Interviewer: A proline in an exposed loop is the landmark of this site, its ring offering a nonpolar surface to pack against. It belongs to an inorganic diphosphatase from Bacillota, and the binder is a nanobody, numbered sequentially along its chain.

The target sequence is: MKSYLGKTVDIRIDRPIGSTHPKYPGLSYPVNYGYIPNVLGGDGEELDVYLLGVNEPVTEYKGKIIGIAHREDDVEDKLVAASVDLTFTKEHIEQAIRFQEKYYKTTVEVLK

The starting nanobody is: EVQLVESGGGLVQAGGSLRLSCVASGISISNHSMAWYRQPPGNERDWVATIVLDKLNYADSVKGRFTVSRDNAKNTLYLQMNSLEPEDTATYYCWDFLNVIWGQGTLVTVSS

Predicted structure:
């Protein structure tokens, strides 16, 4: 996971802004959420990525990995990406992903 | 340069109503995913409501009493609060998911 920090990756968005959360149907995704295609994590699933700083729903985006959401009570961490040349504080990243991460014991590591 | 500024707070009797405003400057908030949070005295910030595109979601404690709306021409997000209770006493903050920023807050005090 840490090897992704600072890298620019191609992201496929399967949960664009406004799409319905699969587990909490009264909740819409306030940010774009997707995965890195053709890259498998430790559980054999593609790596999920929050995309911050993009003001419209998109289907794909080339973004920079600026953080990692470490889920203590789940088998898989999540990545956090933003537009190239954007960074955010740890506290702001935590707030931006809390809509989904509030259901887990998550700590955020940020690119320095 | 980019700011969210809340206003409209004050002292109100239980059962009363207030309308809070969150005015954005330096950015447009049209179609932005945004939220209202509140921080009761001596407590952590609690989620109140979220707007994602045209979809609204509310905390159970405020459903049926609070309404979120947006005026794109005035670049302003609103929180209409009706049937206020002493438990609604808090500093209210707006949050922009897409610019990843907080407002400074406006204090609401509901007296019994």
């Amino acid at each position: 996971m840490k090897s992704y920090l600072g890298k620019t990756v191609d992201i496929r968005i399967d949960r664009p802004i406004g799409s319905t959360h699969p587990k909490y149907p009264g909740l819409s995704y306030p940010v774009n959420y997707g995965y890195i295609p053709n890259v498998l994590g430790g559980d054999g699933e593609e790596l999920d990525v929050y995309l911050l700083g993009v003001n419209e729903p998109v289907t794909e985006y080339k973004g920079k990995i600026i953080g990692i959401a470490h889920r203590e009570d789940d088998v898989e961490d999540k990545l956090v990406a933003a537009s190239v040349d954007l960074t955010f504080t740890k506290e702001h990243i935590e707030q931006a992903i809390r809509f989904q991460e509030k259901y887990y014991k998550t700590t955020v590591e940020v690119l320095k | 340069e980019v700011q969210l500024v809340e206003s409209g707070g004050g002292l109100v009797q239980a059962g009363g109503s207030l309308r809070l405003s969150c005015v954005a400057s330096g950015i447009s908030i049209s179609n932005h995913s945004m939220a209202w949070y509140r921080q009761p005295p001596g407590n952590e910030r609690d989620w109140v409501a979220t707007i994602v595109l045209d979809k609204l979601n509310y905390a159970d404690s405020v459903k049926g009493r609070f309404t979120v709306s947006r005026d794109n021409a005035k670049n302003t997000l609103y929180l209409q609060m009706n049937s206020l209770e002493p438990e609604d006493t808090a500093t209210y903050y707006c949050w922009d998911f897409l610019n990843v920023i907080w407002g400074q807050g406006t204090l609401v005090t509901v007296s019994s």

How do they meet?

Designer: All structures and binding outcomes here come from computation, not measurement. That proline is the target's Pro30, contacted by the binder's Ser33, Val52 and Phe97. CDR2 lies along the target loops around Ile17 and Ser28. CDR3 spans from the target's Asn55 to the helix bearing His92, Gln95 and Ala96, where the binder's framework residues Tyr37 and Trp102 also meet Gln95.

Interviewer: What happens with L53R, in CDR2?

Designer: Predicted binding is essentially unchanged. The binder's Leu53 rests against the target's Ile17 and Gly18, while arginine keeps only Ile17. Its long aliphatic stem can probably stand in for leucine. The starting design stays.

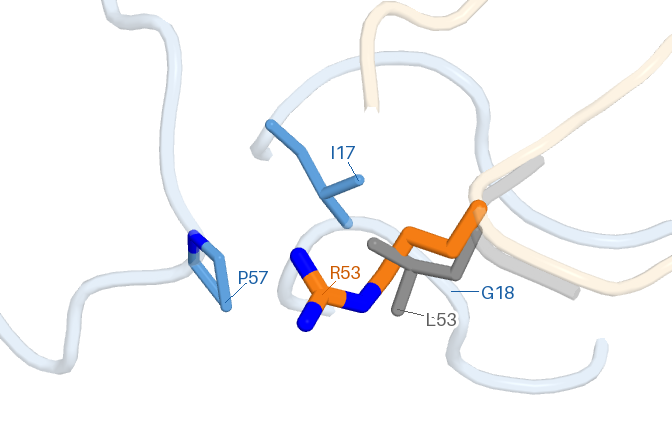
L53R beside target Ile17, Gly18 and Pro57, with the old side chain gray, the new one orange and the target's residues blue. These views use one predicted model apiece and draw its polar contacts as dashes; the text follows the consensus of the predictions, so the two can differ.

Interviewer: And K55M, in the same loop?

Designer: Predicted affinity decreases sharply. The binder's Lys55 hydrogen-bonds to the backbone of the target's Gly18. Methionine has similar reach but no amine to donate that bond, which may be why this candidate has no reliable modelled pose.

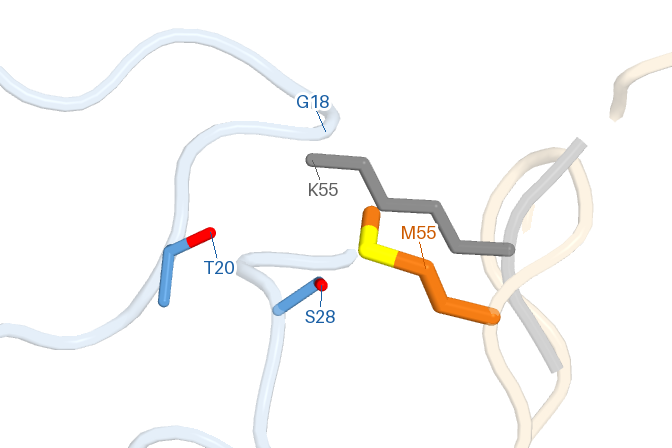
K55M with target Gly18, Thr20 and Ser28.

Interviewer: What does L53F do?

Designer: It is computed to be highly unfavorable. No dependable complex emerges, so I can only infer that a rigid ring fits poorly against the target's Ile17 and Gly18, where flexible leucine and arginine are accommodated.

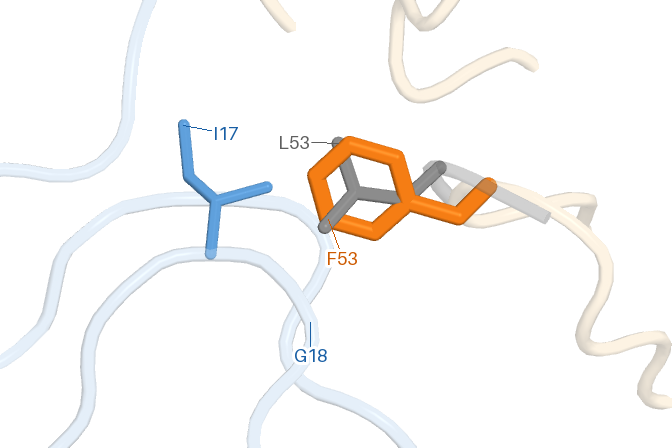
L53F with target Ile17 and Gly18.

Interviewer: How does L98Y, in CDR3, compare?

Designer: It is inferior by the score. The binder's Leu98 touches the target's Ile17 and Asn55; tyrosine leaves Ile17 and lies along Gly53, Val54 and Asn55. Elsewhere, the binder's His32 reaches the target's Asn55, and its Asn57 gains contacts with Gly26 and Ser28. These additions bring no net benefit, perhaps because the polar-tipped ring suits this spot poorly.

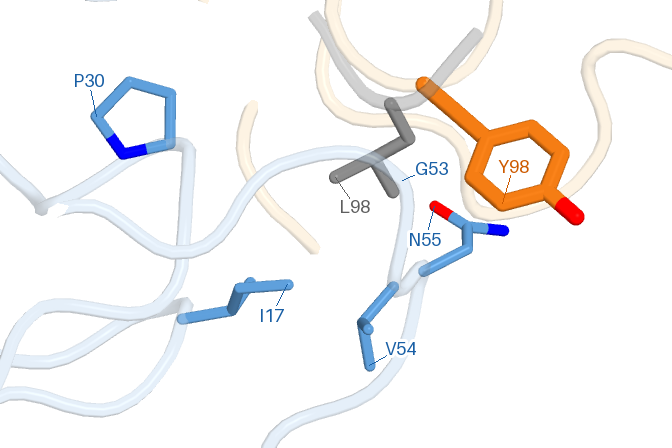
L98Y with target Ile17, Pro30, Gly53, Val54 and Asn55.

Interviewer: What about S33W/N57Y, spanning CDR1 and CDR2?

Designer: The pair is predicted to be strongly deleterious. The binder's Ser33 sits against the target's Pro30 and hydrogen-bonds to its backbone, while Asn57 bonds to the backbone of the target's Gly26. Two bulky rings could crowd these close approaches, but the pose is uncertain and neither replacement can be blamed individually.

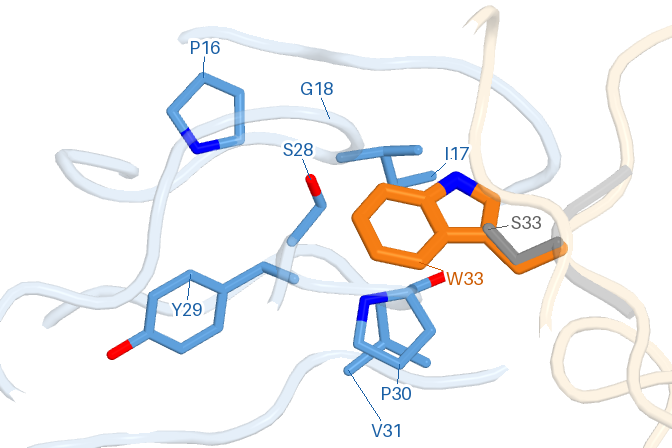
S33W, laid onto the earlier design's pose, with target Ile17, Ser28, Tyr29, Pro30 and Val31.

Interviewer: How does L53D fare?

Designer: Predicted binding is greatly reduced, and the model cannot place the binder with confidence. Aspartate is short and charged, so it presumably cannot cover the target's Ile17 as leucine or arginine's stem does.

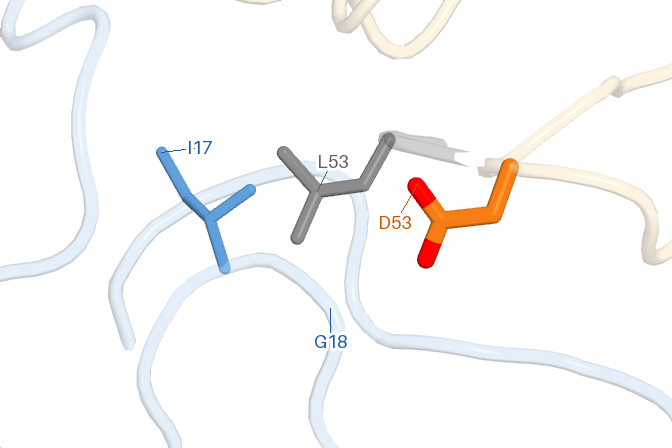
L53D with target Ile17 and Gly18.

Interviewer: Take S33R/L98M, in CDR1 and CDR3.

Designer: That candidate is far inferior by the score and lacks a trustworthy pose. Arginine puts a long, charged chain where serine nestles against the target's Pro30, and methionine alters the contact with its Ile17 and Asn55. I suspect the arginine, but the pair doesn't separate their effects.

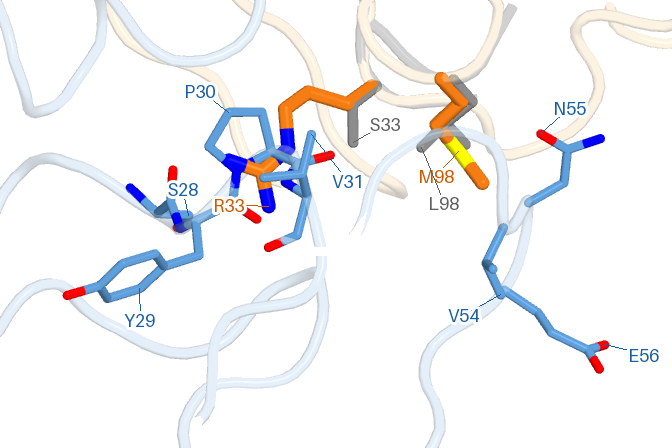
S33R/L98M, laid onto the earlier design's pose, with target Tyr29, Pro30, Val31, Val54 and Asn55.

Interviewer: What about S33A on its own?

Designer: Predicted affinity decreases steeply, again without a credible pose. Alanine is serine minus its hydroxyl, so crowding is an unlikely cause. The result points to the hydrogen bond with the backbone of the target's Pro30.

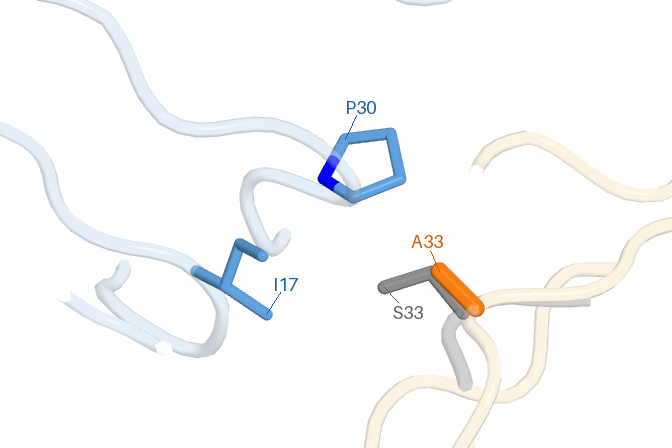
S33A with target Ile17 and Pro30.

Interviewer: What comes of V100L, in CDR3?

Designer: Predicted binding is improved, and this becomes the best design so far. The binder's Val100 packs against the target's Phe88 and His92, and its backbone hydrogen-bonds to His92. Leucine keeps all that and extends to Ala96, probably filling the nonpolar patch more completely. Nearby, the binder's Leu98 shifts from the target's Ile17 to Val54.

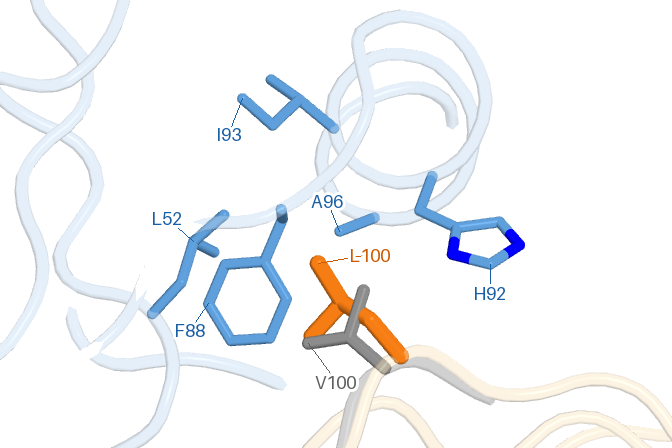
V100L with target Leu52, Phe88, His92, Ile93 and Ala96.

Interviewer: With Leu100 in place, what does K55I do?

Designer: It is predicted to be severely deleterious. Isoleucine touches the target's Gly18 and Ser28, but lysine's hydrogen bond to the Gly18 backbone is gone. Taken with methionine, this suggests that nonpolar contact cannot substitute for the amine.

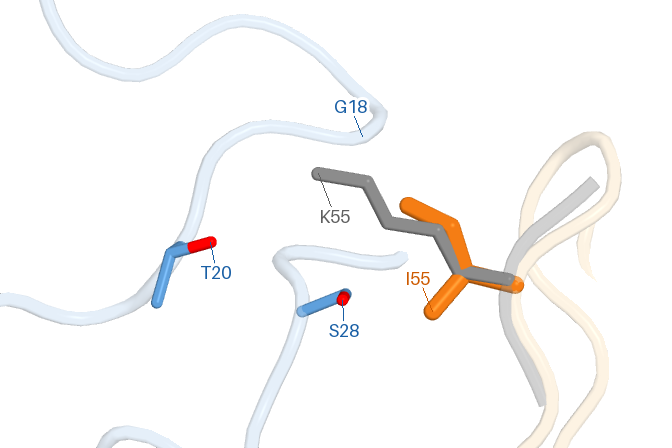
K55I with target Gly18, Thr20 and Ser28.

Interviewer: And N57D/L98F, in CDR2 and CDR3?

Designer: Predicted affinity increases, so both replacements join Leu100 in the best design so far. The binder's Asn57 bonds to the backbone of the target's Gly26; aspartate instead bonds to both the backbone and side chain of Ser28, a good match for a carboxylate. At binder position 98, phenylalanine keeps leucine's contacts with the target's Val54 and Asn55 and also reaches Ile17, without tyrosine's hydroxyl to accommodate. Either replacement, or both, could supply the gain.

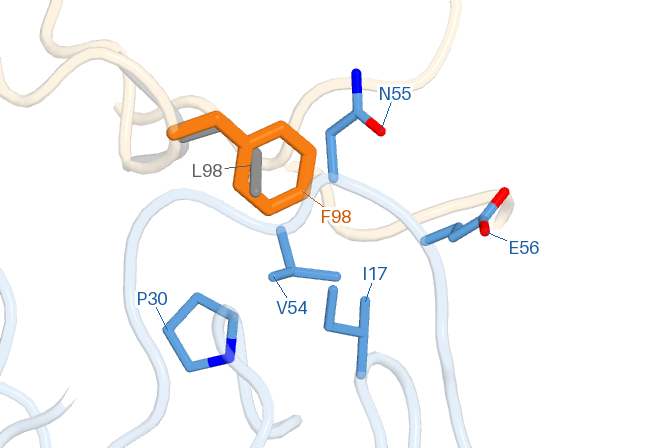
L98F with target Ile17, Pro30, Val54, Asn55 and Glu56.

Interviewer: From there, how does K55M/F98E do?

Designer: It is computed to be very unfavorable, with no convincing pose. The binder loses its lysine donor to the target's Gly18, and a carboxylate replaces the ring against Ile17, Val54 and Asn55. K55M is already damaging alone in the starting design, so glutamate's own effect is unclear.

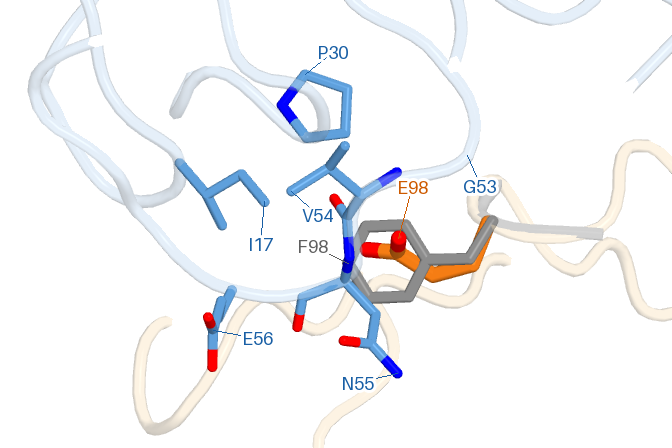
F98E, laid onto the earlier design's pose, with target Ile17, Pro30, Val54, Asn55 and Glu56.

Interviewer: What is the result for S33G?

Designer: Predicted binding is reduced. Glycine gives up serine's hydrogen bond and packing at the target's Pro30 and only grazes Asn55. The binder's His32 gains contact with the target's Asn55, but its Val52 loses Ser28 and Tyr29. The missing hydroxyl again seems responsible, though the contacts don't explain why the drop is milder than alanine's in the starting design.

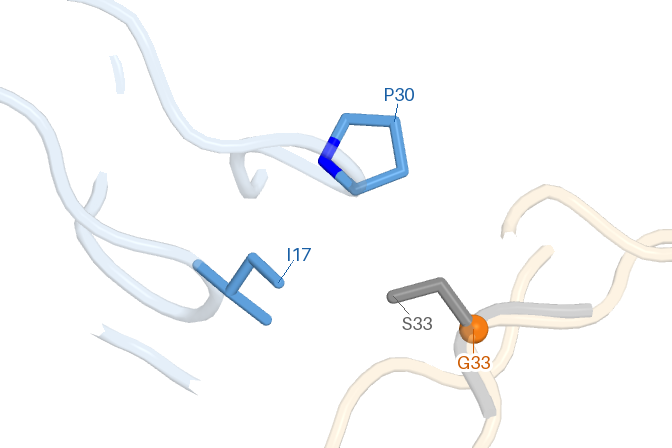
S33G with target Ile17 and Pro30.

Interviewer: And F98W?

Designer: Predicted affinity decreases markedly. Phenylalanine at binder position 98 touches the target's Ile17, Val54 and Asn55, whereas tryptophan retains only Asn55. The larger ring probably cannot settle against the nonpolar residues. Tyrosine also misses Ile17, so being aromatic is apparently not enough.

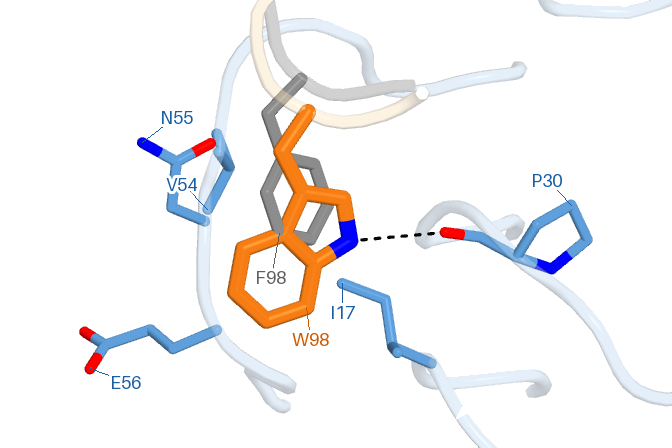
F98W with target Ile17, Pro30, Val54, Asn55 and Glu56.

Interviewer: How about S33T?

Designer: It is predicted to be neutral, so serine stays. Threonine preserves both the packing on the target's Pro30 and the bond to its backbone, supporting the idea that a small hydroxyl-bearing side chain is what matters. The binder's Val52 loses the target's Tyr29 and Pro30, while its His32 gains Asn55 and its Glu44 forms a salt bridge with the target's Arg98. These shifts may roughly cancel.

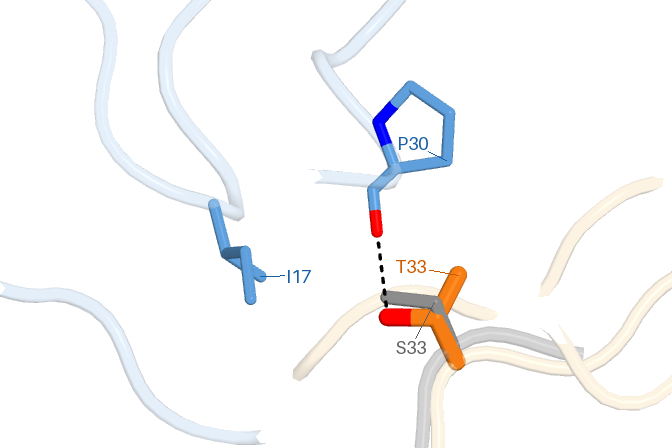
S33T with target Ile17 and Pro30.

Interviewer: What does K55I do now that the binder carries Asp57 and Phe98?

Designer: This candidate is far inferior by the score. Isoleucine touches only the target's Gly18 and cannot reproduce lysine's hydrogen bond to that backbone. The new contacts elsewhere don't appear to make the bond dispensable.

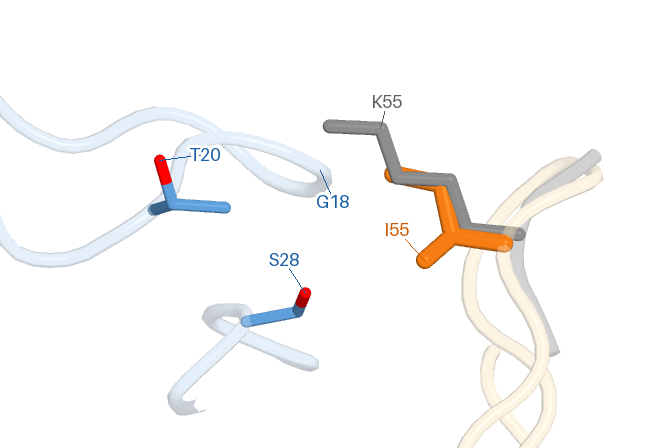
K55I with target Gly18, Thr20 and Ser28.

Interviewer: What about N99I, in CDR3?

Designer: The replacement is computed to be favorable and is carried into the best design so far. Both asparagine and isoleucine merely brush the target's Phe88, so the contacts don't explain the gain. A beta-branched side chain might steady the loop between the binder's Phe98 and Leu100, but that is conjecture.

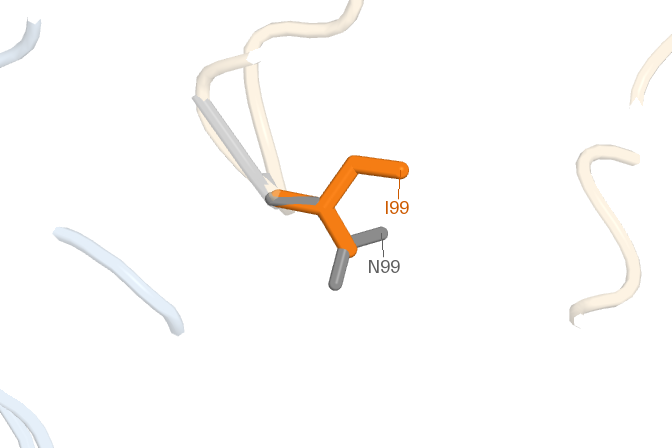
N99I, with no target residue close enough to be drawn.

Interviewer: How does L53R behave in this background?

Designer: Predicted binding is about the same, and leucine is retained. The binder's Leu53 now contacts just the target's Ile17. Arginine holds that contact and reaches the target's Pro57 too, without a clear benefit. Covering Ile17 seems to be this position's main job.

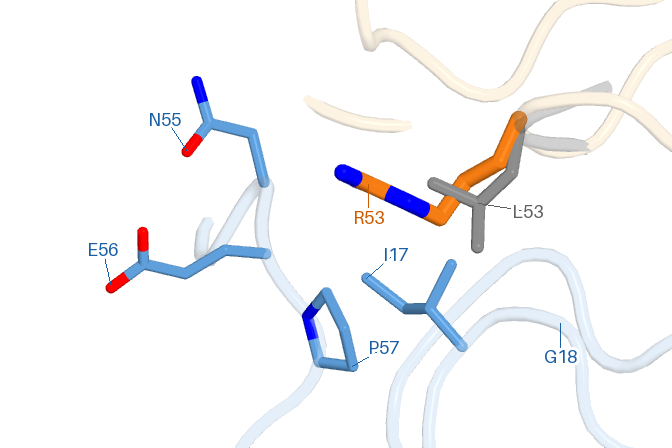
L53R with target Ile17, Gly18, Asn55, Glu56 and Pro57.

Interviewer: And L100Q?

Designer: It is predicted to be strongly deleterious. Glutamine keeps the contacts with the target's Phe88 and His92, including the bond from the binder's backbone, but loses Ala96. Valine also lacks that contact, so the large drop may additionally reflect a polar amide pressed onto a largely nonpolar patch.

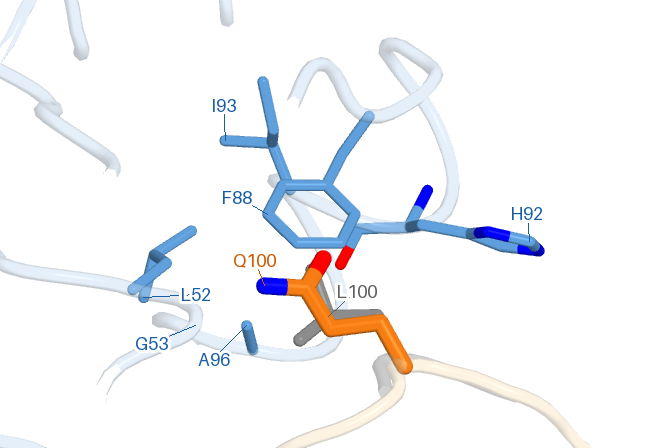
L100Q with target Leu52, Phe88, His92, Ile93 and Ala96.

Interviewer: Which design comes out best overall?

Designer: The one carrying N57D/L98F/N99I/V100L. It is far superior to the start by the score, and its interface is modelled with confidence.

Its sequence is: EVQLVESGGGLVQAGGSLRLSCVASGISISNHSMAWYRQPPGNERDWVATIVLDKLDYADSVKGRFTVSRDNAKNTLYLQMNSLEPEDTATYYCWDFFILIWGQGTLVTVSS

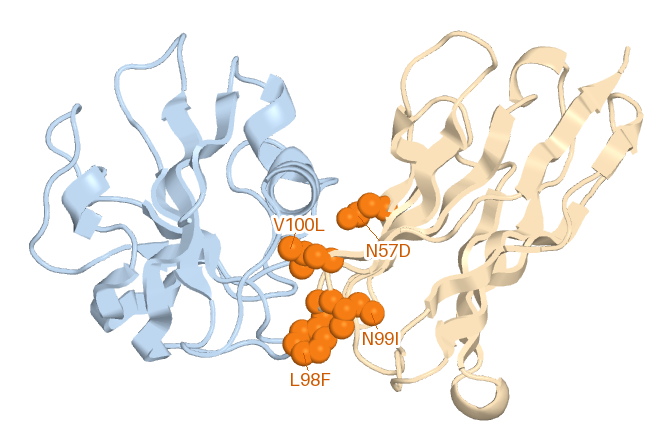
The whole final complex, with the target pale blue, the binder pale orange and the side chains that differ from the start as orange spheres.

Interviewer: So what does this target want from a binder?

Designer: The predictions favor hydrogen bonds to its loop backbones, flanked by well-fitted nonpolar side chains. At binder position 33, that means serine or threonine facing the target's Pro30. At 55, it means lysine reaching the backbone of Gly18. At 53, leucine or arginine can cover the target's Ile17, and at 100, leucine best spans Phe88, His92 and Ala96.

They also favor, as a pair, the binder's Asp57 bonding to the target's Ser28 and its Phe98 lying along the loop from Gly53 to Asn55. Isoleucine at binder position 99 is predicted to help, for unclear reasons.

The rest of the modelled interface is untested by replacement. The binder's Val52 and Phe97 pack around the target's Pro30, its Asn31 and His32 meet Asn55, and its Tyr37, Trp95 and Trp102 gather at the target's Gln95.

As for what to avoid, the predictions disfavor removing the binder's hydroxyl at 33, and possibly adding bulk there. They also disfavor methionine or isoleucine at 55, phenylalanine or aspartate at 53, tyrosine or tryptophan at 98, and polar glutamine at 100.